Our target is a bacterial acylphosphatase: MPAKKILYSGRVQGVGFRYSTKQIASGFEVTGSVKNLPDGRVELLACAQDAEELEAFLAAIDESSLGSLIKERETTAVTPPAGMRGFVIER

We start from this antibody Fv: VH: QVQLVQSGAEVKKPGASVKVSCKASGYDFLFEFSHWVRQAPGQGLEWMGRIFPLVGIKKYAPRLQDRVTMTRDTSTSTVYMELSSLRSEDTAVYYCARMQKDEENRDDVWGQGTTVTVSS VL: DVVMTQSPLSLPVTLGQPASISCKSSQSLVDYFGNTRLNWFQQRPGQSPRRLIYKLSNRDSGVPDRFSGSGSGTDFTLKISRVEAEDVGVYYCMQRFQAPYTFGQGTRLEIK

Computed backbone of the complex, before any changes:
Amino acid sequence: MPAKKILYSGRVQGVGFRYSTKQIASGFEVTGSVKNLPDGRVELLACAQDAEELEAFLAAIDESSLGSLIKERETTAVTPPAGMRGFVIER
Amino acid sequence: QVQLVQSGAEVKKPGASVKVSCKASGYDFLFEFSHWVRQAPGQGLEWMGRIFPLVGIKKYAPRLQDRVTMTRDTSTSTVYMELSSLRSEDTAVYYCARMQKDEENRDDVWGQGTTVTVSS
Amino acid sequence: DVVMTQSPLSLPVTLGQPASISCKSSQSLVDYFGNTRLNWFQQRPGQSPRRLIYKLSNRDSGVPDRFSGSGSGTDFTLKISRVEAEDVGVYYCMQRFQAPYTFGQGTRLEIK
């Protein structure tokens, strides 16, 4: 199952980034989480049944108004965490 | 109230194109995929593809991807499906639908259907 | 593509009696998190399809509890415990596991 962790840098905290990301995720067949990191970045963890669905979700974030808030992305392929359900905002 | 209202019936000749519209109301149109499904007379259902209206990202069924185009107009909350190079086999009722992601406990919403008849 | 095969294609039932519809997939529909991505739809005469069951066994809101879904990763069953007149129509299974999403051929349920 394709899964990625993305670390977003830029004007990404305190601006509704996590809420908007979850709103976009609700339309896609993706599971995962989004949270603020202590260093000012936002961590997105996203999983989908196929890579095309995952990439379409990530593209939707970049092409939305959120894209203008992102300065840098650090993307890592990961193994999906066990027990993950739906798409949630974490603290 | 949540609804999808489609354009009216069409009669076309082989080789022509048809464009069916689907106007959404009562829900967050930009953040929900709009799907298209067709049903030939006396036959089952065939998924044609989907579009995400916020940004226009699309996926088409491979069998149709060379002939189908899905677009949207965010200002009117409307999605469109255009099928080109029509054949008699394309005679069907065409439905637009909001097909829910299962985690949200929200019902599917289907348009009323648009009959497209392709005849010589 | 994932092939969905339904049986029977025609199902006459006496009012008040149970009905059972079978659906088989050409591959497992179980995702990484253990969800079975199998839906059931009802289409009453002259109407648009309506989803009844999602993720194998979960009823949509407003769907009577006489409808139930069950199965394994490739073999699925929709049951109606007591058929009512309003249940007349065609029933479709659909896989939501991978695009292109595909439907079974349909089972026409009729009151005999």

The site spans two target helices, around I24 and A60, and nearby stretches carrying M1, E29 and Q49. The heavy chain, HC, covers the helices, while the light chain, LC, lies over M1, E29 and Q49. Antibody residues carry those labels, and unlabelled residues belong to the target. Numbering is sequential along each chain.

Every structure and binding outcome here is predicted by computation, and none is measured. In each round, a script makes substitutions in the parent sequence, meaning the best design so far.

We begin with HC R50Y, which is expected to reduce affinity sharply. This CDR-H2 arginine forms a salt bridge with E53, and the variant has no reliable binding pose. Tyrosine is uncharged, so the missing charge pair is a likely cause.

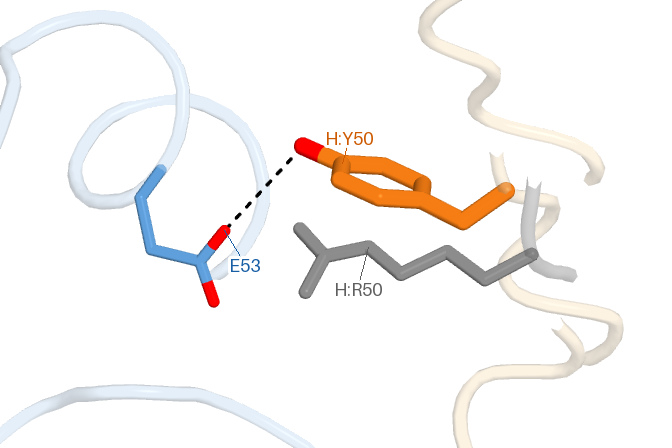
HC R50Y beside target E53, with the old side chain gray, the new one orange and the target blue. Only one of the repeated predictions is pictured each time, with dashes for its possible hydrogen bonds; the text counts only contacts that most of the models share.

Next, LC D31N is expected to enhance affinity, and it enters the parent sequence. The CDR-L1 aspartate only grazes Q49, and asparagine grazes M1 and Q49. Elsewhere, LC R37 gains a hydrogen bond to Q49, while some contacts with V30, M84 and Q49 disappear. Removing a negative charge near an acidic surface may help, though the contacts give no clear answer.

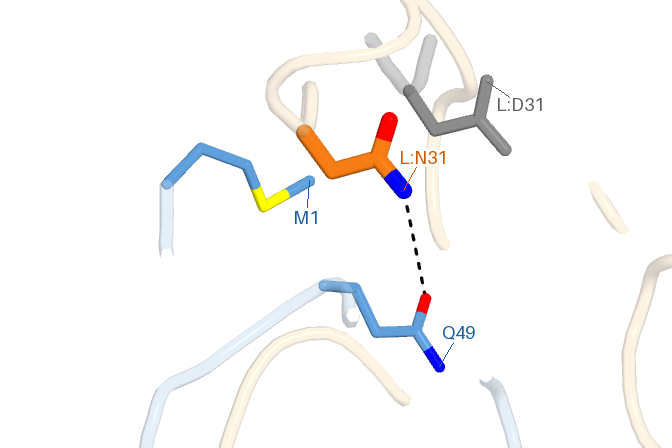
LC D31N with target M1 and Q49.

With HC V55R + LC Y32F + LC R37L, we expect a large reduction in affinity. In the parent sequence, the valine rests against A60, E63 and S64, the tyrosine against M1 and P80, and the arginine bonds to E29 and Q49. The variant cannot be placed with confidence. Crowding at the helix or a lost salt bridge could be responsible.

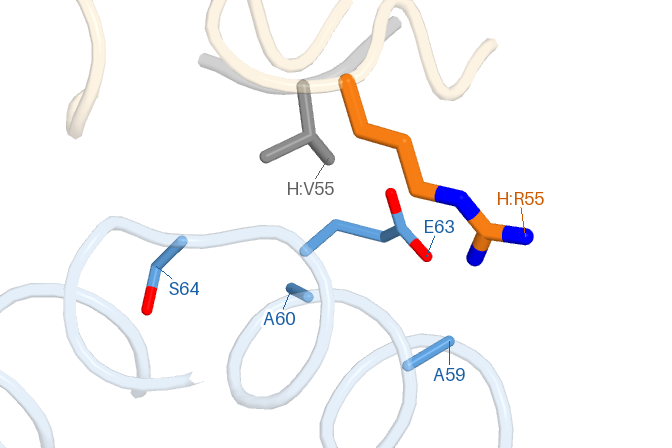
HC V55R with target A59, A60, E63 and S64.

Round four, LC R37K, is expected to reduce affinity. Lysine keeps the salt bridge to E29 but loses the hydrogen bond to Q49, although the contacts lost in round two return. Arginine's broader head group may be better at reaching both partners at once.

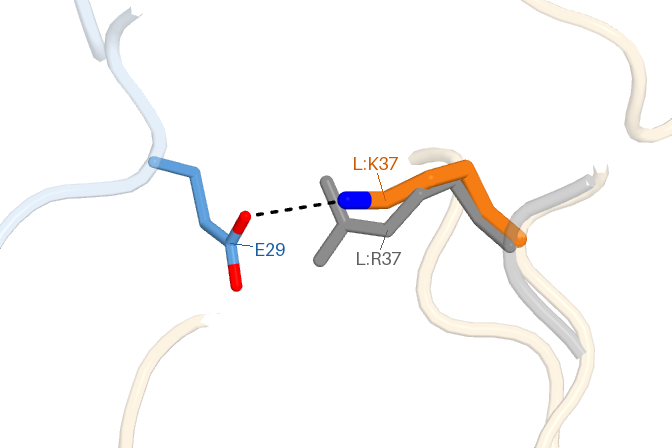
LC R37K with target E29, the old binder laid onto the new pose.

HC E32R + LC Y32F + LC F33Y is expected to enhance affinity, and all three carry forward. In CDR-H1, a glutamate with no steady contact becomes an arginine that hydrogen-bonds to S26. LC F32 stays against M1 but leaves P80, while LC Y33 trades packing on C47 for packing and a hydrogen bond at T31. LC R37 loses its bond to Q49. The new polar contacts plausibly help, but we cannot divide the credit.

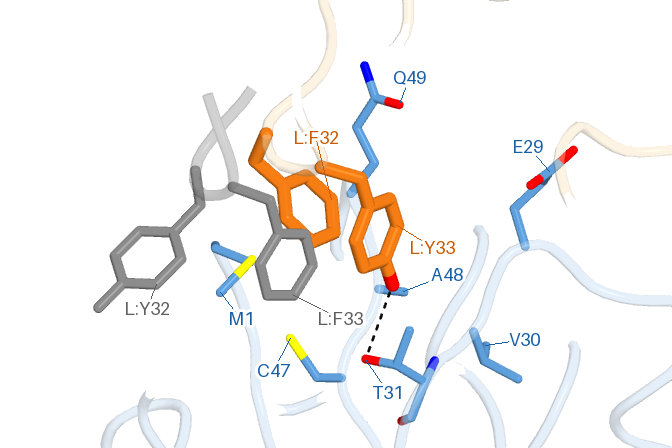
LC F33Y + LC Y32F with target residues including M1, T31, C47 and Q49.

LC F97I should leave predicted affinity about the same, so the parent sequence stands. Either side chain at this CDR-L3 position merely brushes Q49, suggesting that the ring contributes little.

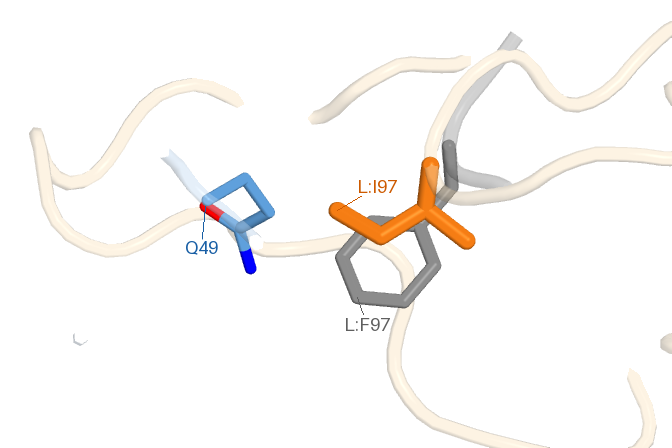
LC F97I with target Q49.

Now take HC F31T + HC K101N + HC D102R: expected affinity falls steeply. Threonine gives up the ring's packing on Q23 and I24. In CDR-H3, asparagine bonds to E29 but loses lysine's hydrogen bonds to the backbone of A25, S26 and F28. The new arginine reaches S26 and V30, replacing a backbone bond to E29. The pose shifts, and HC F52 and HC L54 also leave I24, so the new contacts apparently cannot repay the losses.

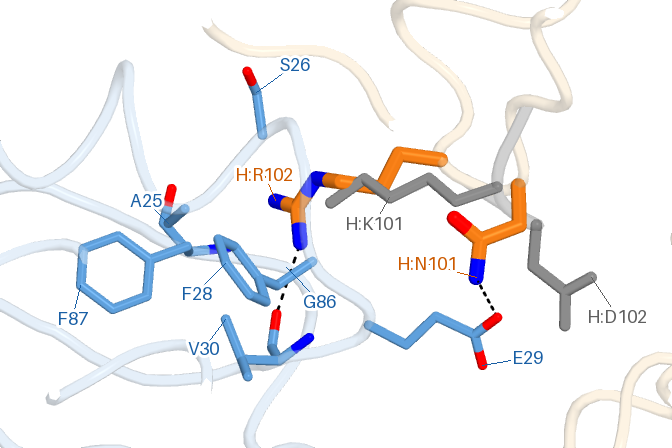
HC K101N + HC D102R with target residues including A25, S26, F28, E29 and V30.

HC R32T + HC F52V + LC F32Y is expected to reduce affinity greatly, and no dependable pose emerges. The original residues bond to S26, cover I24, F28 and A60, and touch M1, respectively. Valine may be too small for the hydrophobic patch under HC F52, but this round does not isolate it.

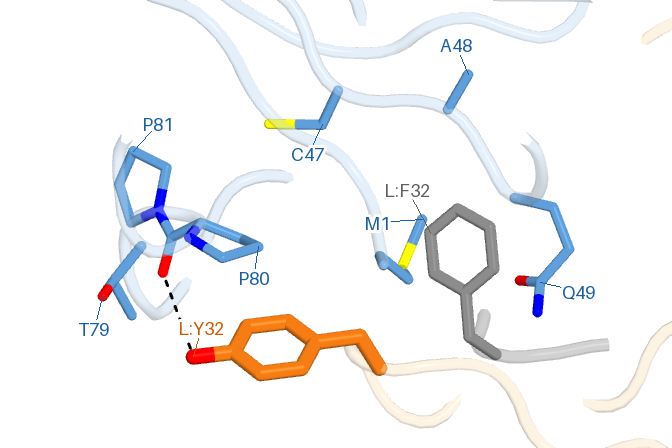
LC F32Y with target residues including M1, C47, Q49 and P80.

For HC V55A + HC I57E + LC Y33L, the prediction is much lower affinity. Alanine loses S64, and glutamate keeps A56 while losing A59 and A60. Leucine still touches T31 but has no hydroxyl to bond with it. Thinner packing and an added negative charge beside an acidic helix are plausible costs.

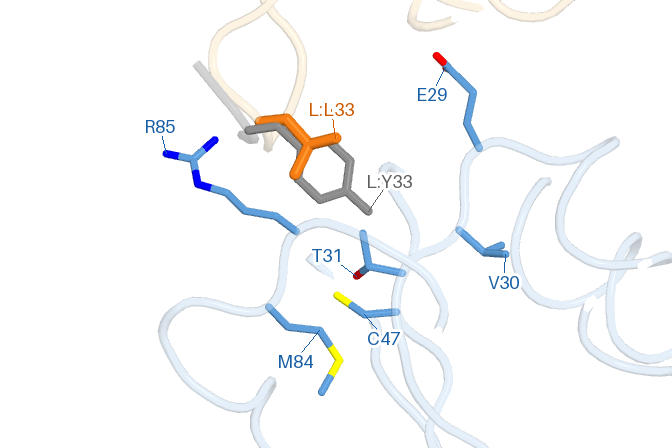
LC Y33L with target residues including T31, C47 and R85.

Round ten, HC F31M + HC F33D + HC R50F, is expected to reduce affinity severely, and leaves the pose uncertain. It replaces the rings lying on Q23, I24, G27 and F28, and removes the charged partner of E53. That echoes round one, although any of the three could contribute.

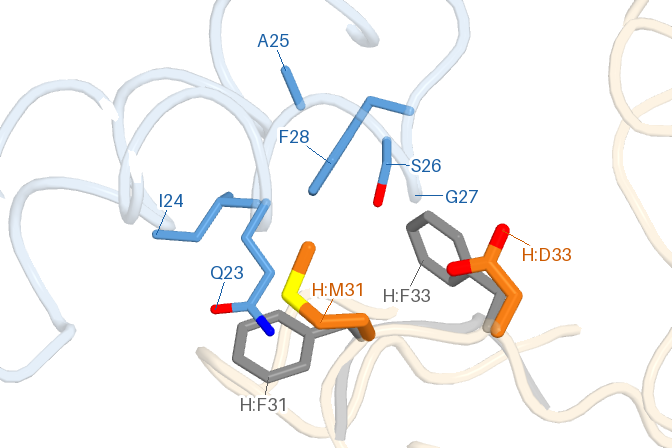
HC F31M + HC F33D with target Q23 through F28, the variant laid onto the earlier design's pose.

HC F52I brings a large drop in expected affinity. Phenylalanine spans I24, F28 and A60, whereas isoleucine reaches only F28, and HC R32 also loses its bond to S26. Because this substitution comes alone, it suggests that hydrophobicity is not enough here and the breadth of the ring matters.

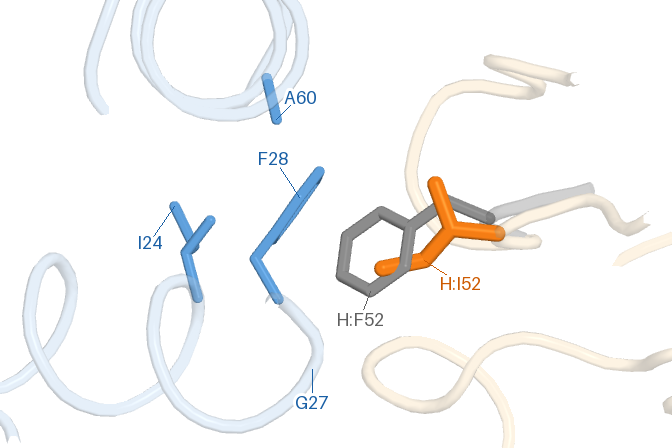
HC F52I with target I24, G27, F28 and A60.

With LC F97S, we expect essentially unchanged affinity, and the parent sequence stays. Serine skims Q49 and D50, much as phenylalanine skims Q49. Aromatic, branched and small polar side chains thus all seem acceptable here.

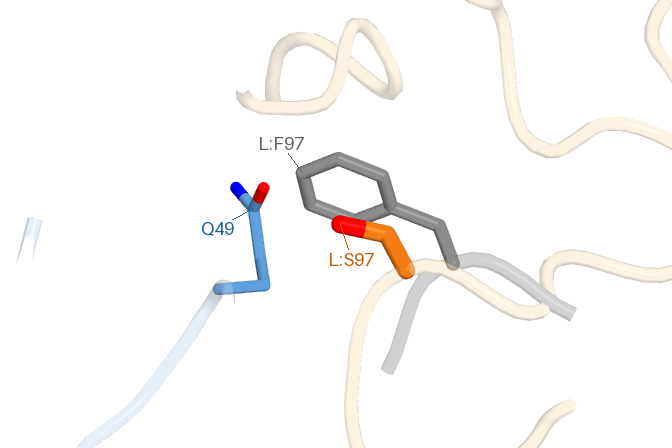
LC F97S with target Q49.

LC R37K returns on the current parent sequence, where it is expected to make little difference to affinity and is not kept. Both residues pair with E29, though HC D102 loses its backbone bond there. Unlike in round four, arginine has no Q49 bond to lose, which may explain why the same substitution fares differently.

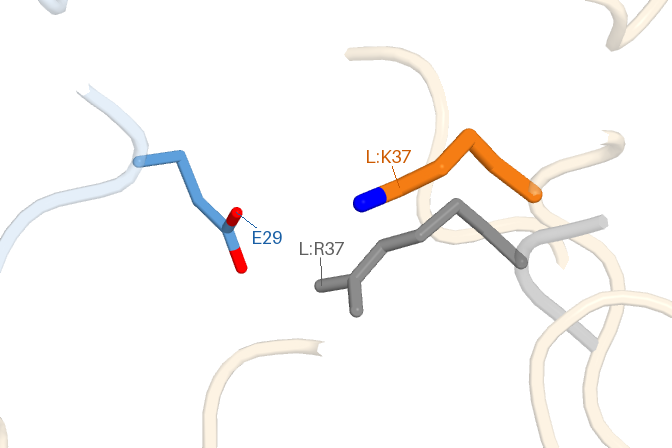
LC R37K with target E29.

HC I57V + HC E104P + LC F97I is expected to reduce affinity substantially. Valine retains A56 but no longer reaches A59 or A60. Proline replaces a glutamate that hardly meets S26, and might constrain CDR-H3. Since the LC substitution is neutral alone, suspicion falls on the HC pair.

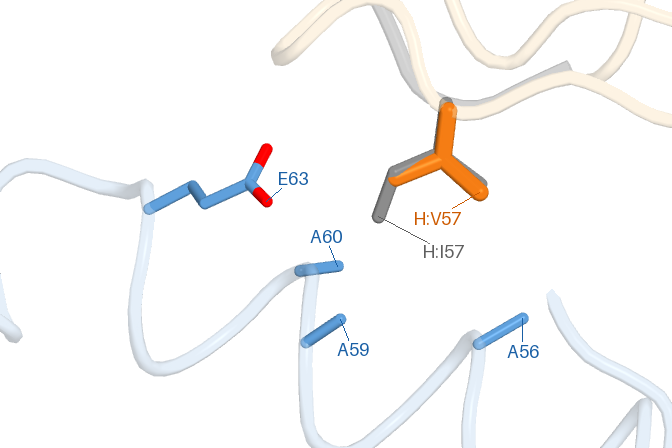
HC I57V with target A56, A59, A60 and E63.

Expected affinity is far lower for HC F31S + HC D102P + LC N31V, which yields no trustworthy pose. Serine removes the ring from Q23 and I24. Proline, which lacks a backbone amide hydrogen, replaces a residue whose backbone bonds to E29. Valine replaces a glancing contact with Q49. The first two look costlier, but that is an inference.

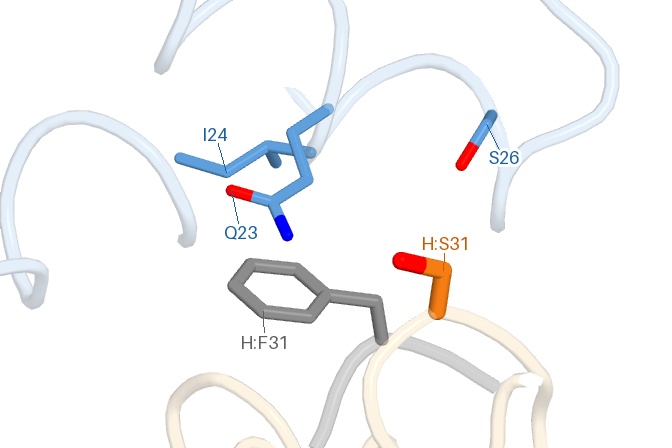
HC F31S with target Q23, I24 and S26.

HC R32K + HC L54E + LC F97I is expected to reduce affinity. Lysine fails to keep the hydrogen bond to S26, glutamate abandons leucine's contact with I24, and HC F52 slips off A60. The LC isoleucine does settle against Q49, but apparently cannot compensate. A charged side chain is probably a poor partner for nonpolar I24.

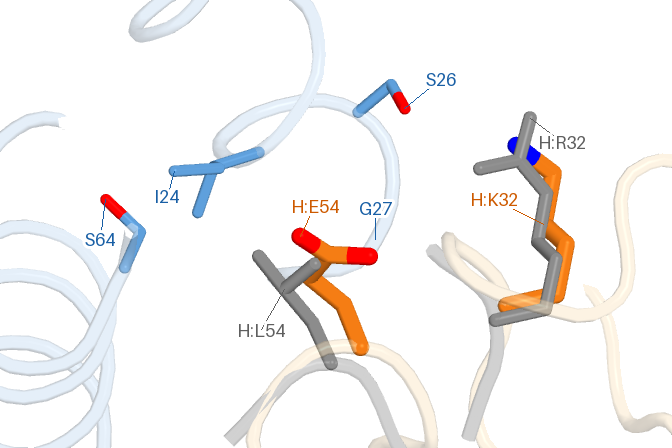
HC R32K + HC L54E with target I24, S26, G27 and S64.

HC M99L + LC Y33Q + LC N35D is expected to enhance affinity, and becomes the parent sequence. LC Q33 loses the hydrogen bond to T31 but stays against it, and its backbone bonds to R85. LC D35 forms a salt bridge with R85, where asparagine has no lasting contact. Neither residue at HC 99 steadily touches the target. Engaging R85 is an attractive explanation, although no substitution is tested alone.

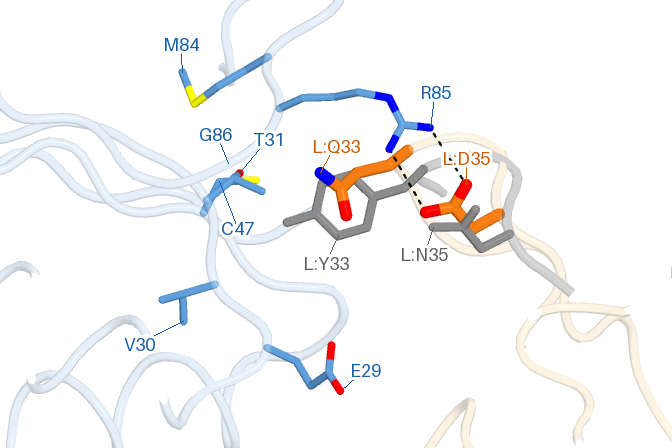
LC Y33Q + LC N35D with target residues including T31, M84 and R85.

That gives us the best design overall, with much higher predicted affinity than the start. It carries HC E32R + HC M99L + LC D31N + LC Y32F + LC F33Q + LC N35D: VH: QVQLVQSGAEVKKPGASVKVSCKASGYDFLFRFSHWVRQAPGQGLEWMGRIFPLVGIKKYAPRLQDRVTMTRDTSTSTVYMELSSLRSEDTAVYYCARLQKDEENRDDVWGQGTTVTVSS VL: DVVMTQSPLSLPVTLGQPASISCKSSQSLVNFQGDTRLNWFQQRPGQSPRRLIYKLSNRDSGVPDRFSGSGSGTDFTLKISRVEAEDVGVYYCMQRFQAPYTFGQGTRLEIK

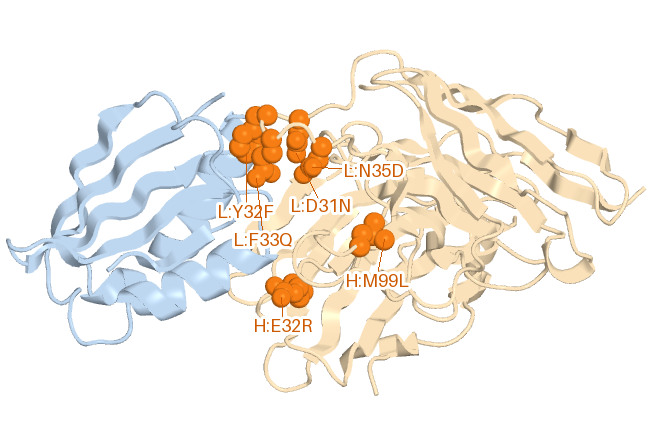
The final complex, with the target pale blue, the binder pale orange and side chains that differ from the start as orange spheres.

So what does this target want? The predictions favor hydrophobic cover over its helices, most clearly an aromatic ring at HC 52 across I24, F28 and A60. Grouped substitutions also support rings at HC 31 and HC 33, and aliphatic side chains at HC 54, HC 55 and HC 57.

Around that core, they favor matched charges and hydrogen bonds: HC R50 facing E53, positive LC 37 and LC 96 facing E29, HC R32 at S26, and HC K101 against the backbone of A25 and F28. In the best design, acidic LC D35 and HC E103 both meet R85.

LC 97 tolerates variety. What the predictions discourage is shrinking or charging the hydrophobic core, removing the partner of E53 and, more tentatively, putting proline into CDR-H3.